Side-chain replacements in a minibinder against a Flavobacterium DUF4367 protein

The binder covered a surface of the Flavobacterium DUF4367 domain-containing protein formed mostly by strands, with aromatic and aliphatic side chains in the middle and polar residues around the edges. All structures and binding outcomes described here were computed from models of the complex, not measured.

Target sequence: MKKYICLIFVLALVVSCKEEEKKTDSFSLKEVVNKQKYQMELYQVEANEYTLVVLNRLTGKVFVGKNASGWYEATNADSIPVYKTPTYSIKVFKGPESSPQISLMDEKEGELYMYIVGHTANFYNTNAAIKALERS

Starting binder, 66 residues: QSSQMSKEDMIKILIKGFKSLIKFLKKNDDDDIDEDEKEELKEVFAQVLKKQGFSDEEVEAFRKLN

Backbone model:
Amino acid sequence: MKKYICLIFVLALVVSCKEEEKKTDSFSLKEVVNKQKYQMELYQVEANEYTLVVLNRLTGKVFVGKNASGWYEATNADSIPVYKTPTYSIKVFKGPESSPQISLMDEKEGELYMYIVGHTANFYNTNAAIKALERS
Amino acid sequence: QSSQMSKEDMIKILIKGFKSLIKFLKKNDDDDIDEDEKEELKEVFAQVLKKQGFSDEEVEAFRKLN
Repeated sequence: MKKYICLIFVLALVVSCKEEEKKTDSFSLKEVVNKQKYQMELYQVEANEYTLVVLNRLTGKVFVGKNASGWYEATNADSIPVYKTPTYSIKVFKGPESSPQISLMDEKEGELYMYIVGHTANFYNTNAAIKALERS
Repeated sequence: QSSQMSKEDMIKILIKGFKSLIKFLKKNDDDDIDEDEKEELKEVFAQVLKKQGFSDEEVEAFRKLN
């Protein structure tokens, strides 16, 4: 019985140390078990210009909302698999001319797709593009 | 840096974004988005508010939107 009380105190201490470990941030990627079907990211282009990005983690479908209202589905140049468990993930970062650049990862197959809002027509497979360039 | 939005601006953007996304999916998806999927999307938006430092009370008010 007292072992569980000690485990609770240890868990409380781990939560307290969590803020310091955020500065090193090696745990957030490994320990996050994301069971949610959807992922959402907010990207600020300018002080008054925002982009919302929503992913269905089962299908890999990505929806982009410019200034939180101009929604569209970003298409993929490839047919990509649909999963029964959350498998896709996105990251959104600064691309050319501060355009939102979106990476889409298939965490099961290890395929990486890239879309640059306003610069590319759709998501394209970065591994296939690299292999095409390396053929000589 | 301009990455710090006011709380008022952030919640307005997420409310507007959530409502317009639901409208978009209902018009452009083969199947109508059902209430369970709407609540899942709302929860994801609410978690972004939480990550941005809104209080539990503020986040719960967002969860109660229609």

The binder's first helix lay along target Tyr50, Val54, Phe63 and Trp71, and its second covered target Lys37 through Met40. Each mutant was made from the best design so far, called the baseline, and compared with it. All replacements were in the binder.

The first mutant changed lysine 16 to glycine and valine 44 to glutamate, and computed binding fell steeply. Val44 had rested on target Tyr38, Gln39 and Met40. Glutamate kept only Met40, hydrogen bonding to its backbone, and the binder shifted. A charge may suit this nonpolar patch poorly, although glycine, which lost the lysine's faint contacts, could also have weakened the first helix.

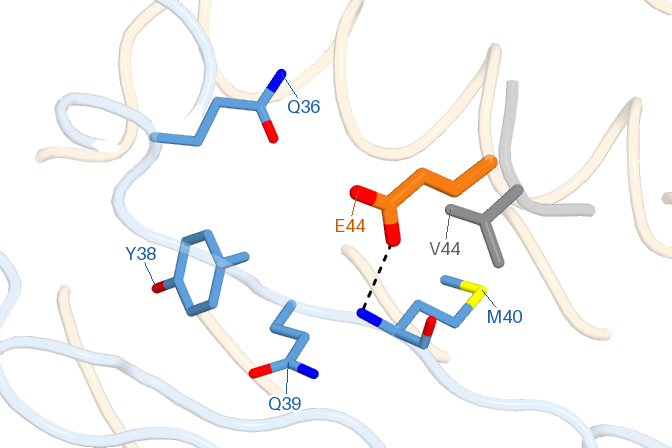
Valine 44 to glutamate near target Gln36, Tyr38, Gln39 and Met40, with the old side chain gray, the new one orange and target residues blue. Dashes in these pictures mark polar contacts in a single prediction; only those that persist from model to model count as bonds in the text.

Changing glutamine 4 to arginine and leucine 41 to phenylalanine also sent computed binding far down. Position 4 only grazed the target in either form. Phe41 kept the leucine's contact with target Tyr38 and reached Val54, while binder Phe45 lost Val54, suggesting that the new ring crowded its neighbor.

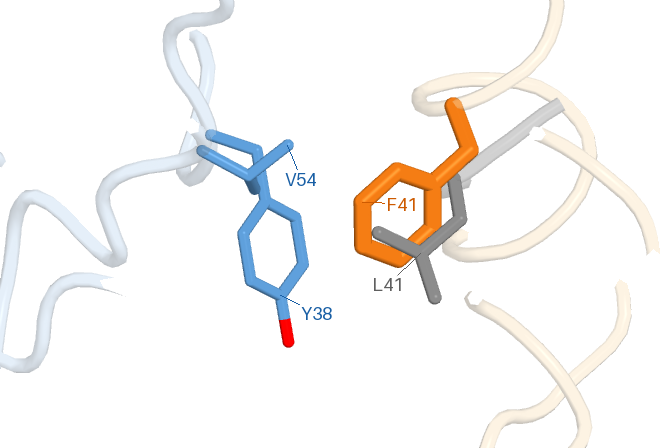
Leucine 41 to phenylalanine, with target Tyr38 and Val54.

With lysine 16 to alanine and leucine 41 to glutamate, computed binding dropped sharply. Ala16 had no lasting contact. Glu41 lay against target Tyr38 and Met40, where a partly buried carboxylate was probably costly. The binder moved, and its Met5 and Ile13 left target Tyr50.

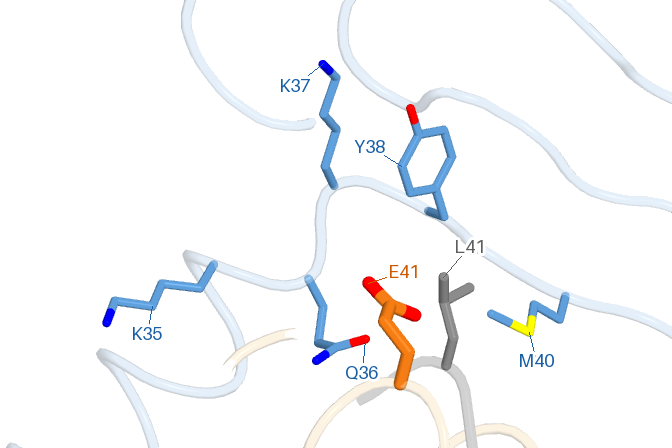
Leucine 41 to glutamate, with target Lys35 through Tyr38 and Met40.

Replacements of leucine 14 to tyrosine and leucine 41 to histidine produced a large decrease in computed binding. Tyr14 pressed against target Met40 and Leu52, which the leucine had only brushed, and His41 stayed on Tyr38. Binder Met10 lost target Leu42. These contacts explained little, but every mutant lacking Leu41 had fared badly, suggesting a need for its aliphatic shape.

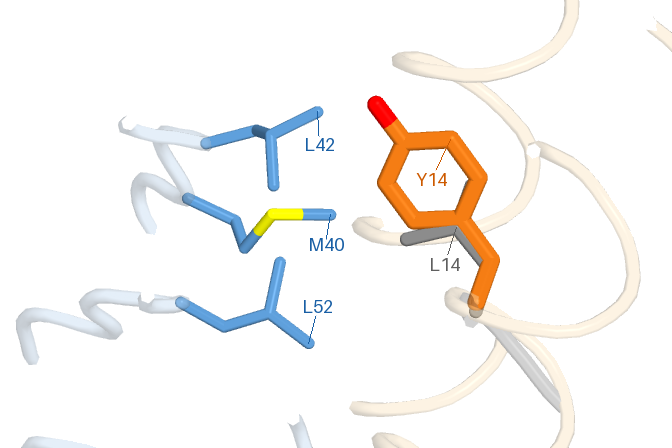
Leucine 14 to tyrosine, with target Met40, Leu42 and Leu52.

Serine 3 to threonine with leucine 21 to valine left computed binding about the same. Position 3 lost a glancing contact with target Gln44. The shorter Val21 no longer reached target Val54 but kept Trp71, which apparently sufficed.

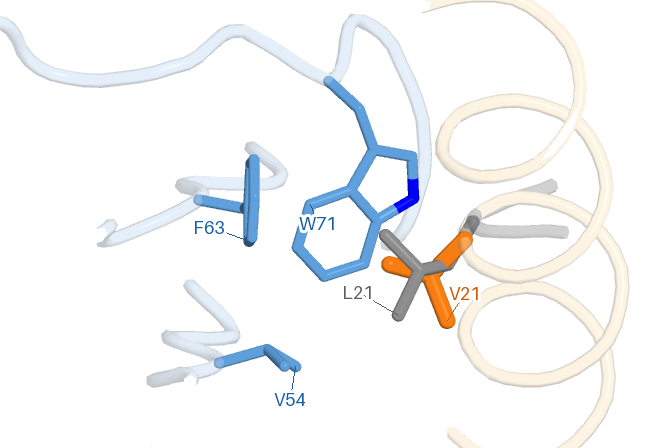
Leucine 21 to valine, with target Val54, Phe63 and Trp71.

After phenylalanine 24 to leucine and glutamate 37 to glycine, computed binding hardly moved. Leu24 held target Phe63 and Trp71 but lost Tyr72, and Gly37 gave up the salt bridge to target Lys37. A new bridge from binder Asp31 to target Lys61 may have compensated.

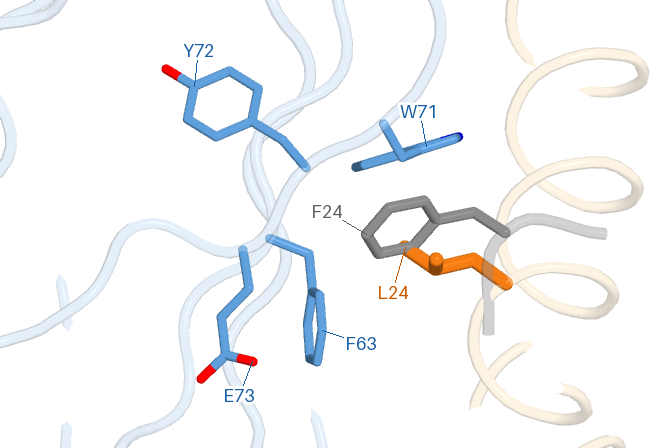
Phenylalanine 24 to leucine, with target Phe63, Trp71, Tyr72 and Glu73.

Phenylalanine 18 to tyrosine and isoleucine 33 to phenylalanine made no clear difference to computed binding. Neither position, in the first helix and the following loop respectively, held a stable contact with the target before or after.

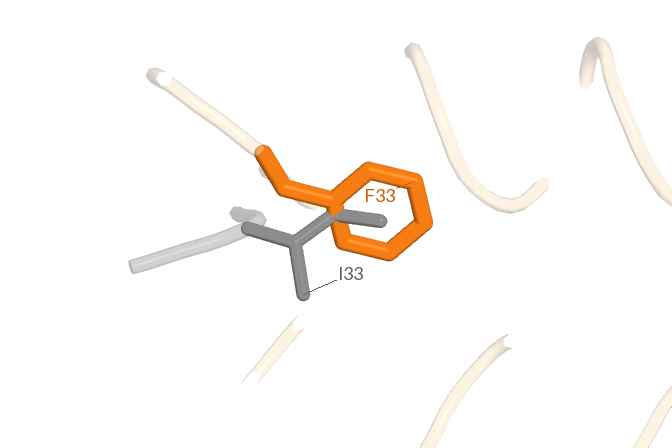
Isoleucine 33 to phenylalanine, with no target residue close enough to draw.

The mutant carrying serine 3 to leucine and phenylalanine 24 to tyrosine matched the baseline in computed binding. Leu3 found no lasting partner. Tyr24 retained the packing on target Phe63, Trp71 and Tyr72 and added a hydrogen bond to the Glu73 backbone, without evident benefit in this pairing.

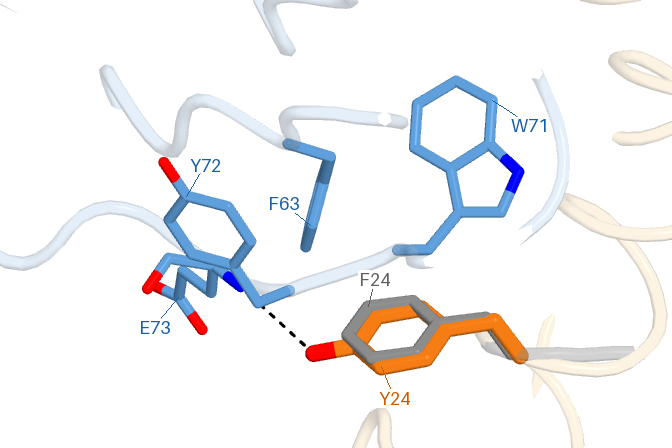
Phenylalanine 24 to tyrosine, with target Phe63, Trp71, Tyr72 and Glu73.

Leucine 21 to tyrosine combined with glutamate 40 to tyrosine lowered computed binding. Tyr21 added target Phe63 to its contacts with Val54 and Trp71, while binder Leu25 lost Phe63, perhaps displaced by the ring. Position 40, formerly skimming target Lys37 and Tyr38, now lay on Asn34 and Lys35.

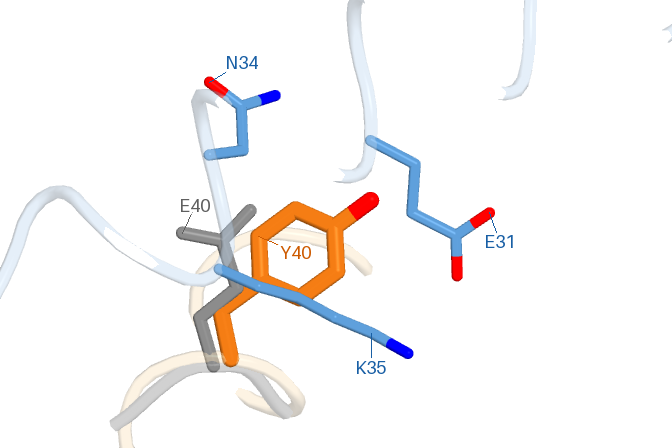
Glutamate 40 to tyrosine, with target Glu31, Asn34 and Lys35.

When phenylalanine 24 to tyrosine was paired with glutamate 37 to aspartate, computed binding went up, and this mutant became the baseline. Tyr24 again hydrogen bonded to the target's Glu73 backbone. Asp37 kept the salt bridge to target Lys37 and also packed against and hydrogen bonded to Tyr38, while binder Asp29 paired with target Lys61. Since Tyr24 had brought no gain earlier, the shorter acid plausibly contributed, but it was never tested alone.

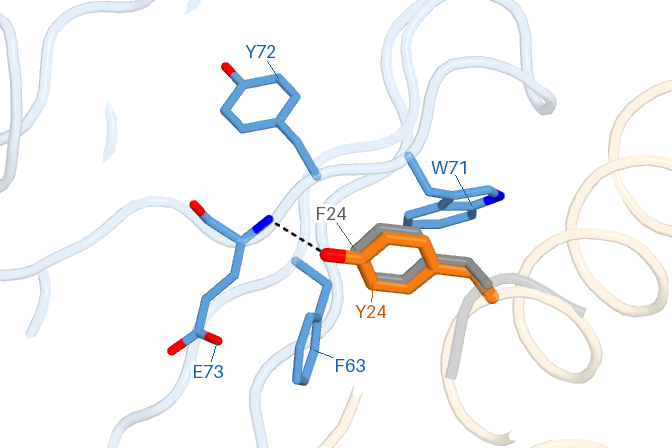
Phenylalanine 24 to tyrosine, with target Phe63 and Trp71 through Glu73.

Glutamate 40 to alanine and valine 44 to alanine had little effect on computed binding. In the new baseline, Glu40 hydrogen bonded to the backbone of target Lys37 and Tyr38, and alanine gave up those bonds. Ala44 lost target Met40 but kept Tyr38 and Gln39, so a small nonpolar residue seemed adequate there.

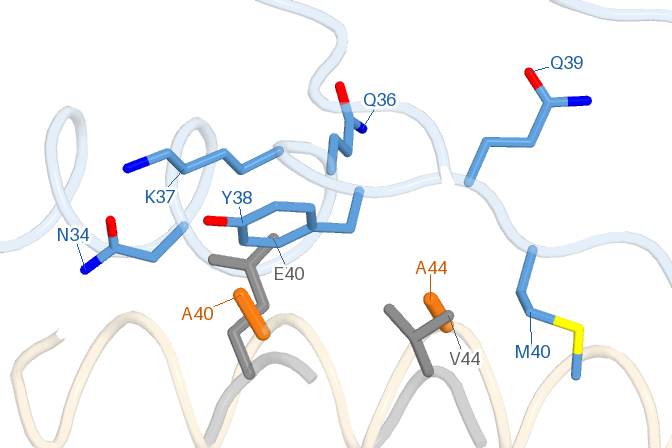
Glutamate 40 and valine 44 to alanine, with target Asn34 and Gln36 through Met40.

Tyrosine 24 to glutamate with leucine 25 to tyrosine drove computed binding far down. Tyr25 stayed on target Phe63, as the leucine had. Glu24 lost target Tyr72 and the Glu73 hydrogen bond, and set a charge against Phe63 and Trp71. Leucine had been tolerated without those same contacts, so the charge or the bulk of Tyr25 was the likelier cause.

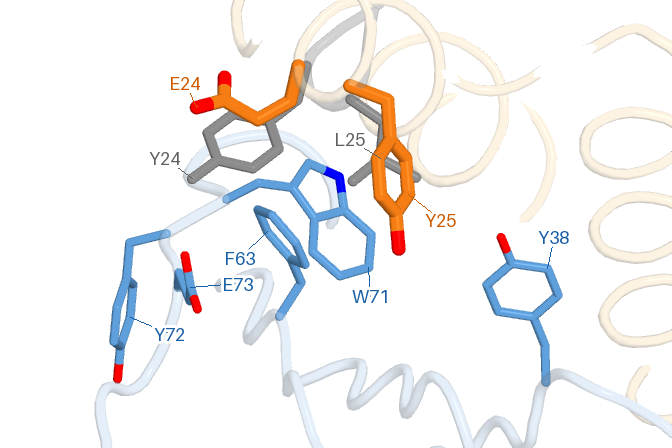
Tyrosine 24 to glutamate and leucine 25 to tyrosine, with target Tyr38, Phe63, Trp71, Tyr72 and Glu73.

Following methionine 5 to serine and valine 48 to alanine, computed binding held roughly steady. Position 5, in the N-terminal loop, let go of target Gln44 and Tyr50, and Ala48 scarcely reached the Met40 that valine had covered. Binder Met10 picked up target Tyr50, possibly offsetting the loss.

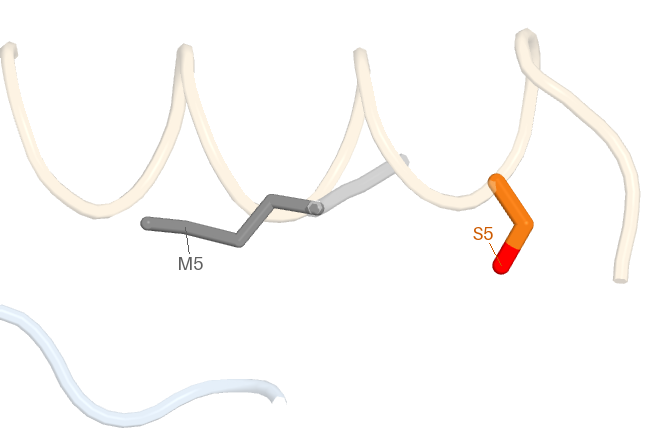
Methionine 5 to serine, with no target residue close enough to draw.

Aspartate 29 to phenylalanine and valine 44 to tryptophan caused a steep decline in computed binding. Phe29 traded the salt bridge to target Lys61 for packing on Lys61 and Phe63. Trp44 kept the valine's partners and hydrogen bonded to the target's Tyr38 backbone, but the binder shifted, losing contacts from Met5, Met10 and Ile13. The indole may have been too large for a site that accepted valine and alanine.

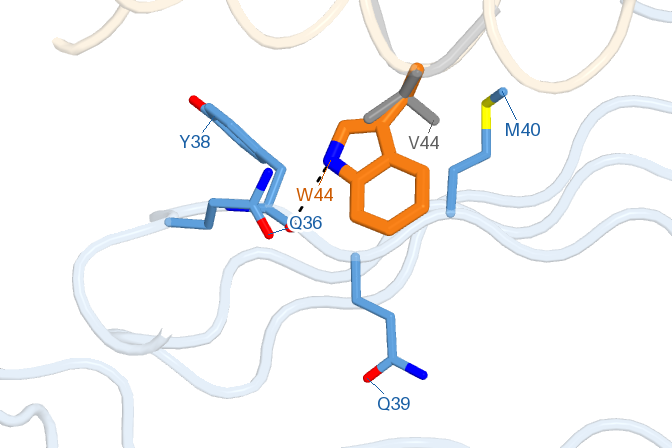
Valine 44 to tryptophan, with target Gln36, Tyr38, Gln39 and Met40.

With serine 20 to isoleucine and leucine 21 to methionine, computed binding went down. Ser20 had hydrogen bonded to target Trp71 and the Ala68 backbone, whereas isoleucine could only lean on Trp71. Met21 kept the leucine's contacts and added target Phe63, making the missing hydroxyl the more plausible explanation.

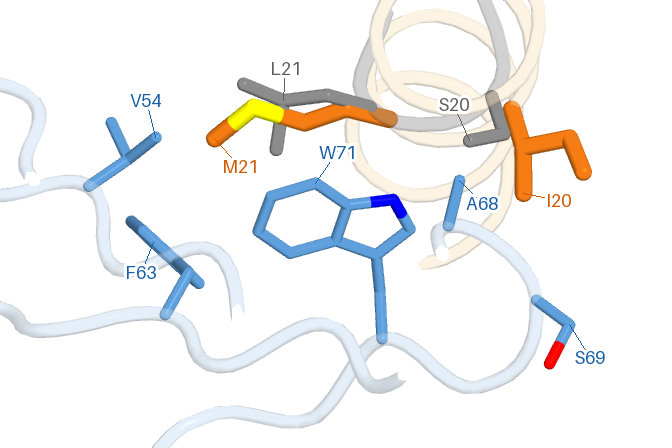
Serine 20 to isoleucine and leucine 21 to methionine, with target Val54, Phe63, Ala68, Ser69 and Trp71.

Leucine 21 to threonine and tyrosine 24 to leucine reduced computed binding. Thr21 kept target Val54 but lost Trp71, the reverse of valine at this position, and Leu24 lost target Tyr72 and Glu73. Shrinking both residues together probably left the aromatic patch poorly covered.

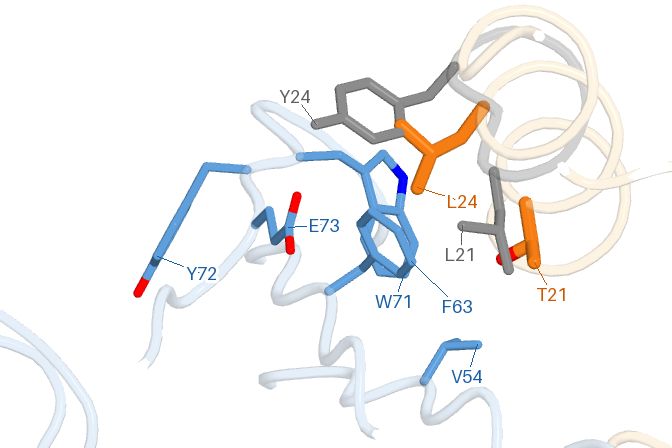
Leucine 21 to threonine and tyrosine 24 to leucine, with target Val54, Phe63, Trp71, Tyr72 and Glu73.

The combination of methionine 10 to lysine and glutamate 40 to arginine left computed binding essentially unchanged. Position 10 released target Leu42, which binder Gln52 took up. Arg40 stayed on target Tyr38 and hydrogen bonded to the backbone of Lys35 instead of Lys37 and Tyr38, so this edge appeared to accept either charge.

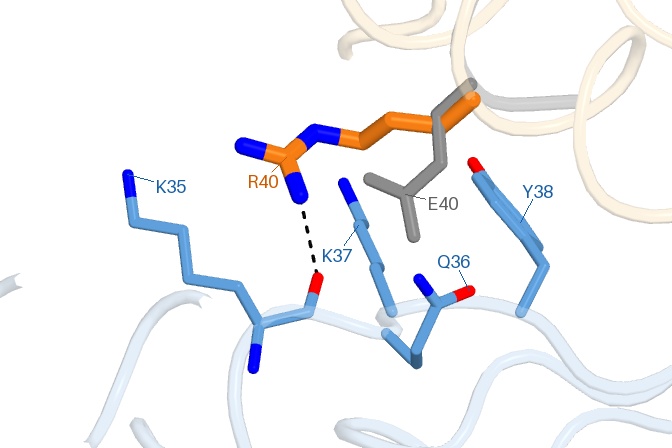
Glutamate 40 to arginine, with target Lys35, Gln36, Lys37 and Tyr38.

Serine 3 to leucine with valine 48 to tyrosine raised computed binding, and both replacements entered the baseline. Leu3, like the serine, only grazed target Gln44. Tyr48 spanned target Met40 and Leu42, where valine had reached only Met40, although binder Met10 lost Leu42 and binder Ile13 and Leu14 lost Leu52. The ring's wider nonpolar coverage was the likely source of the gain, given that Leu3 had appeared earlier without benefit.

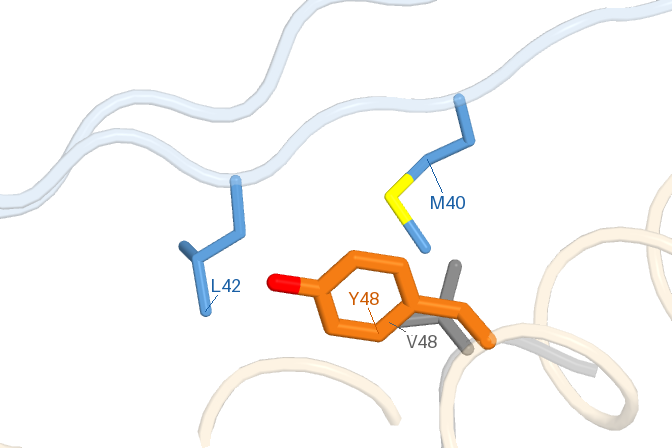
Valine 48 to tyrosine, with target Met40 and Leu42.

Lysine 16 to leucine and glutamine 47 to methionine yielded similar computed binding to the baseline. Leu16 rested on target Ala68, as the lysine had. Met47 settled on target Leu29, which glutamine had only brushed, but this peripheral contact brought no apparent gain.

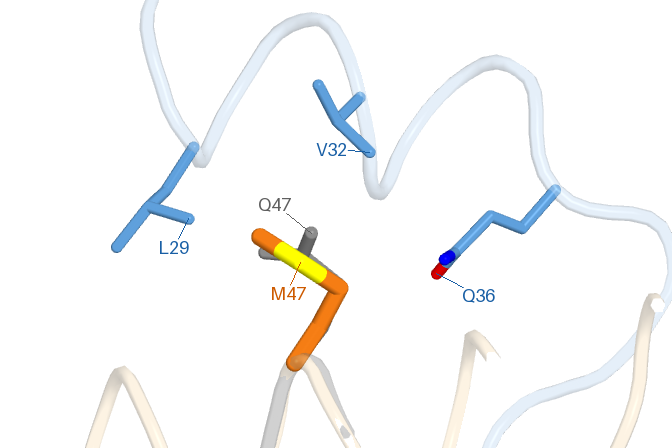
Glutamine 47 to methionine, with target Leu29, Val32 and Gln36.

The best design overall carried serine 3 to leucine, phenylalanine 24 to tyrosine, glutamate 37 to aspartate and valine 48 to tyrosine. Its computed binding was higher than that of the starting binder, and its interface was modeled with confidence.

Final binder: QSLQMSKEDMIKILIKGFKSLIKYLKKNDDDDIDEDDKEELKEVFAQYLKKQGFSDEEVEAFRKLN

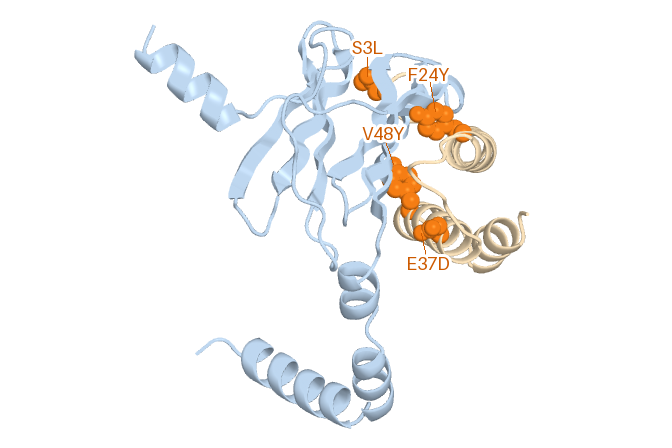
The final complex, with the target pale blue, the binder pale orange and side chains that differ from the start as orange spheres.

The predictions favored a binder that covered two nonpolar patches, with the caveat that replacements were always tested in pairs. Around target Val54, Phe63 and Trp71, they favored leucine or valine at binder position 21, leucine at 25, an uncharged residue such as tyrosine at 24, and a hydrogen-bonding serine at 20. Along target Tyr38, Met40 and Leu42, they favored leucine at 41, a small nonpolar residue at 44 and tyrosine at 48, with binder Phe45 reaching target Met40 and Val54. Aspartate at 37 suited the polar edge at target Lys37 and Tyr38, while binder positions 3, 5, 10 and 47 were permissive. The changes to avoid, judged by the mutants with lower computed binding, were glutamate at 24, 41 or 44, rings at 21, 41 or 44, and loss of the hydroxyl at 20.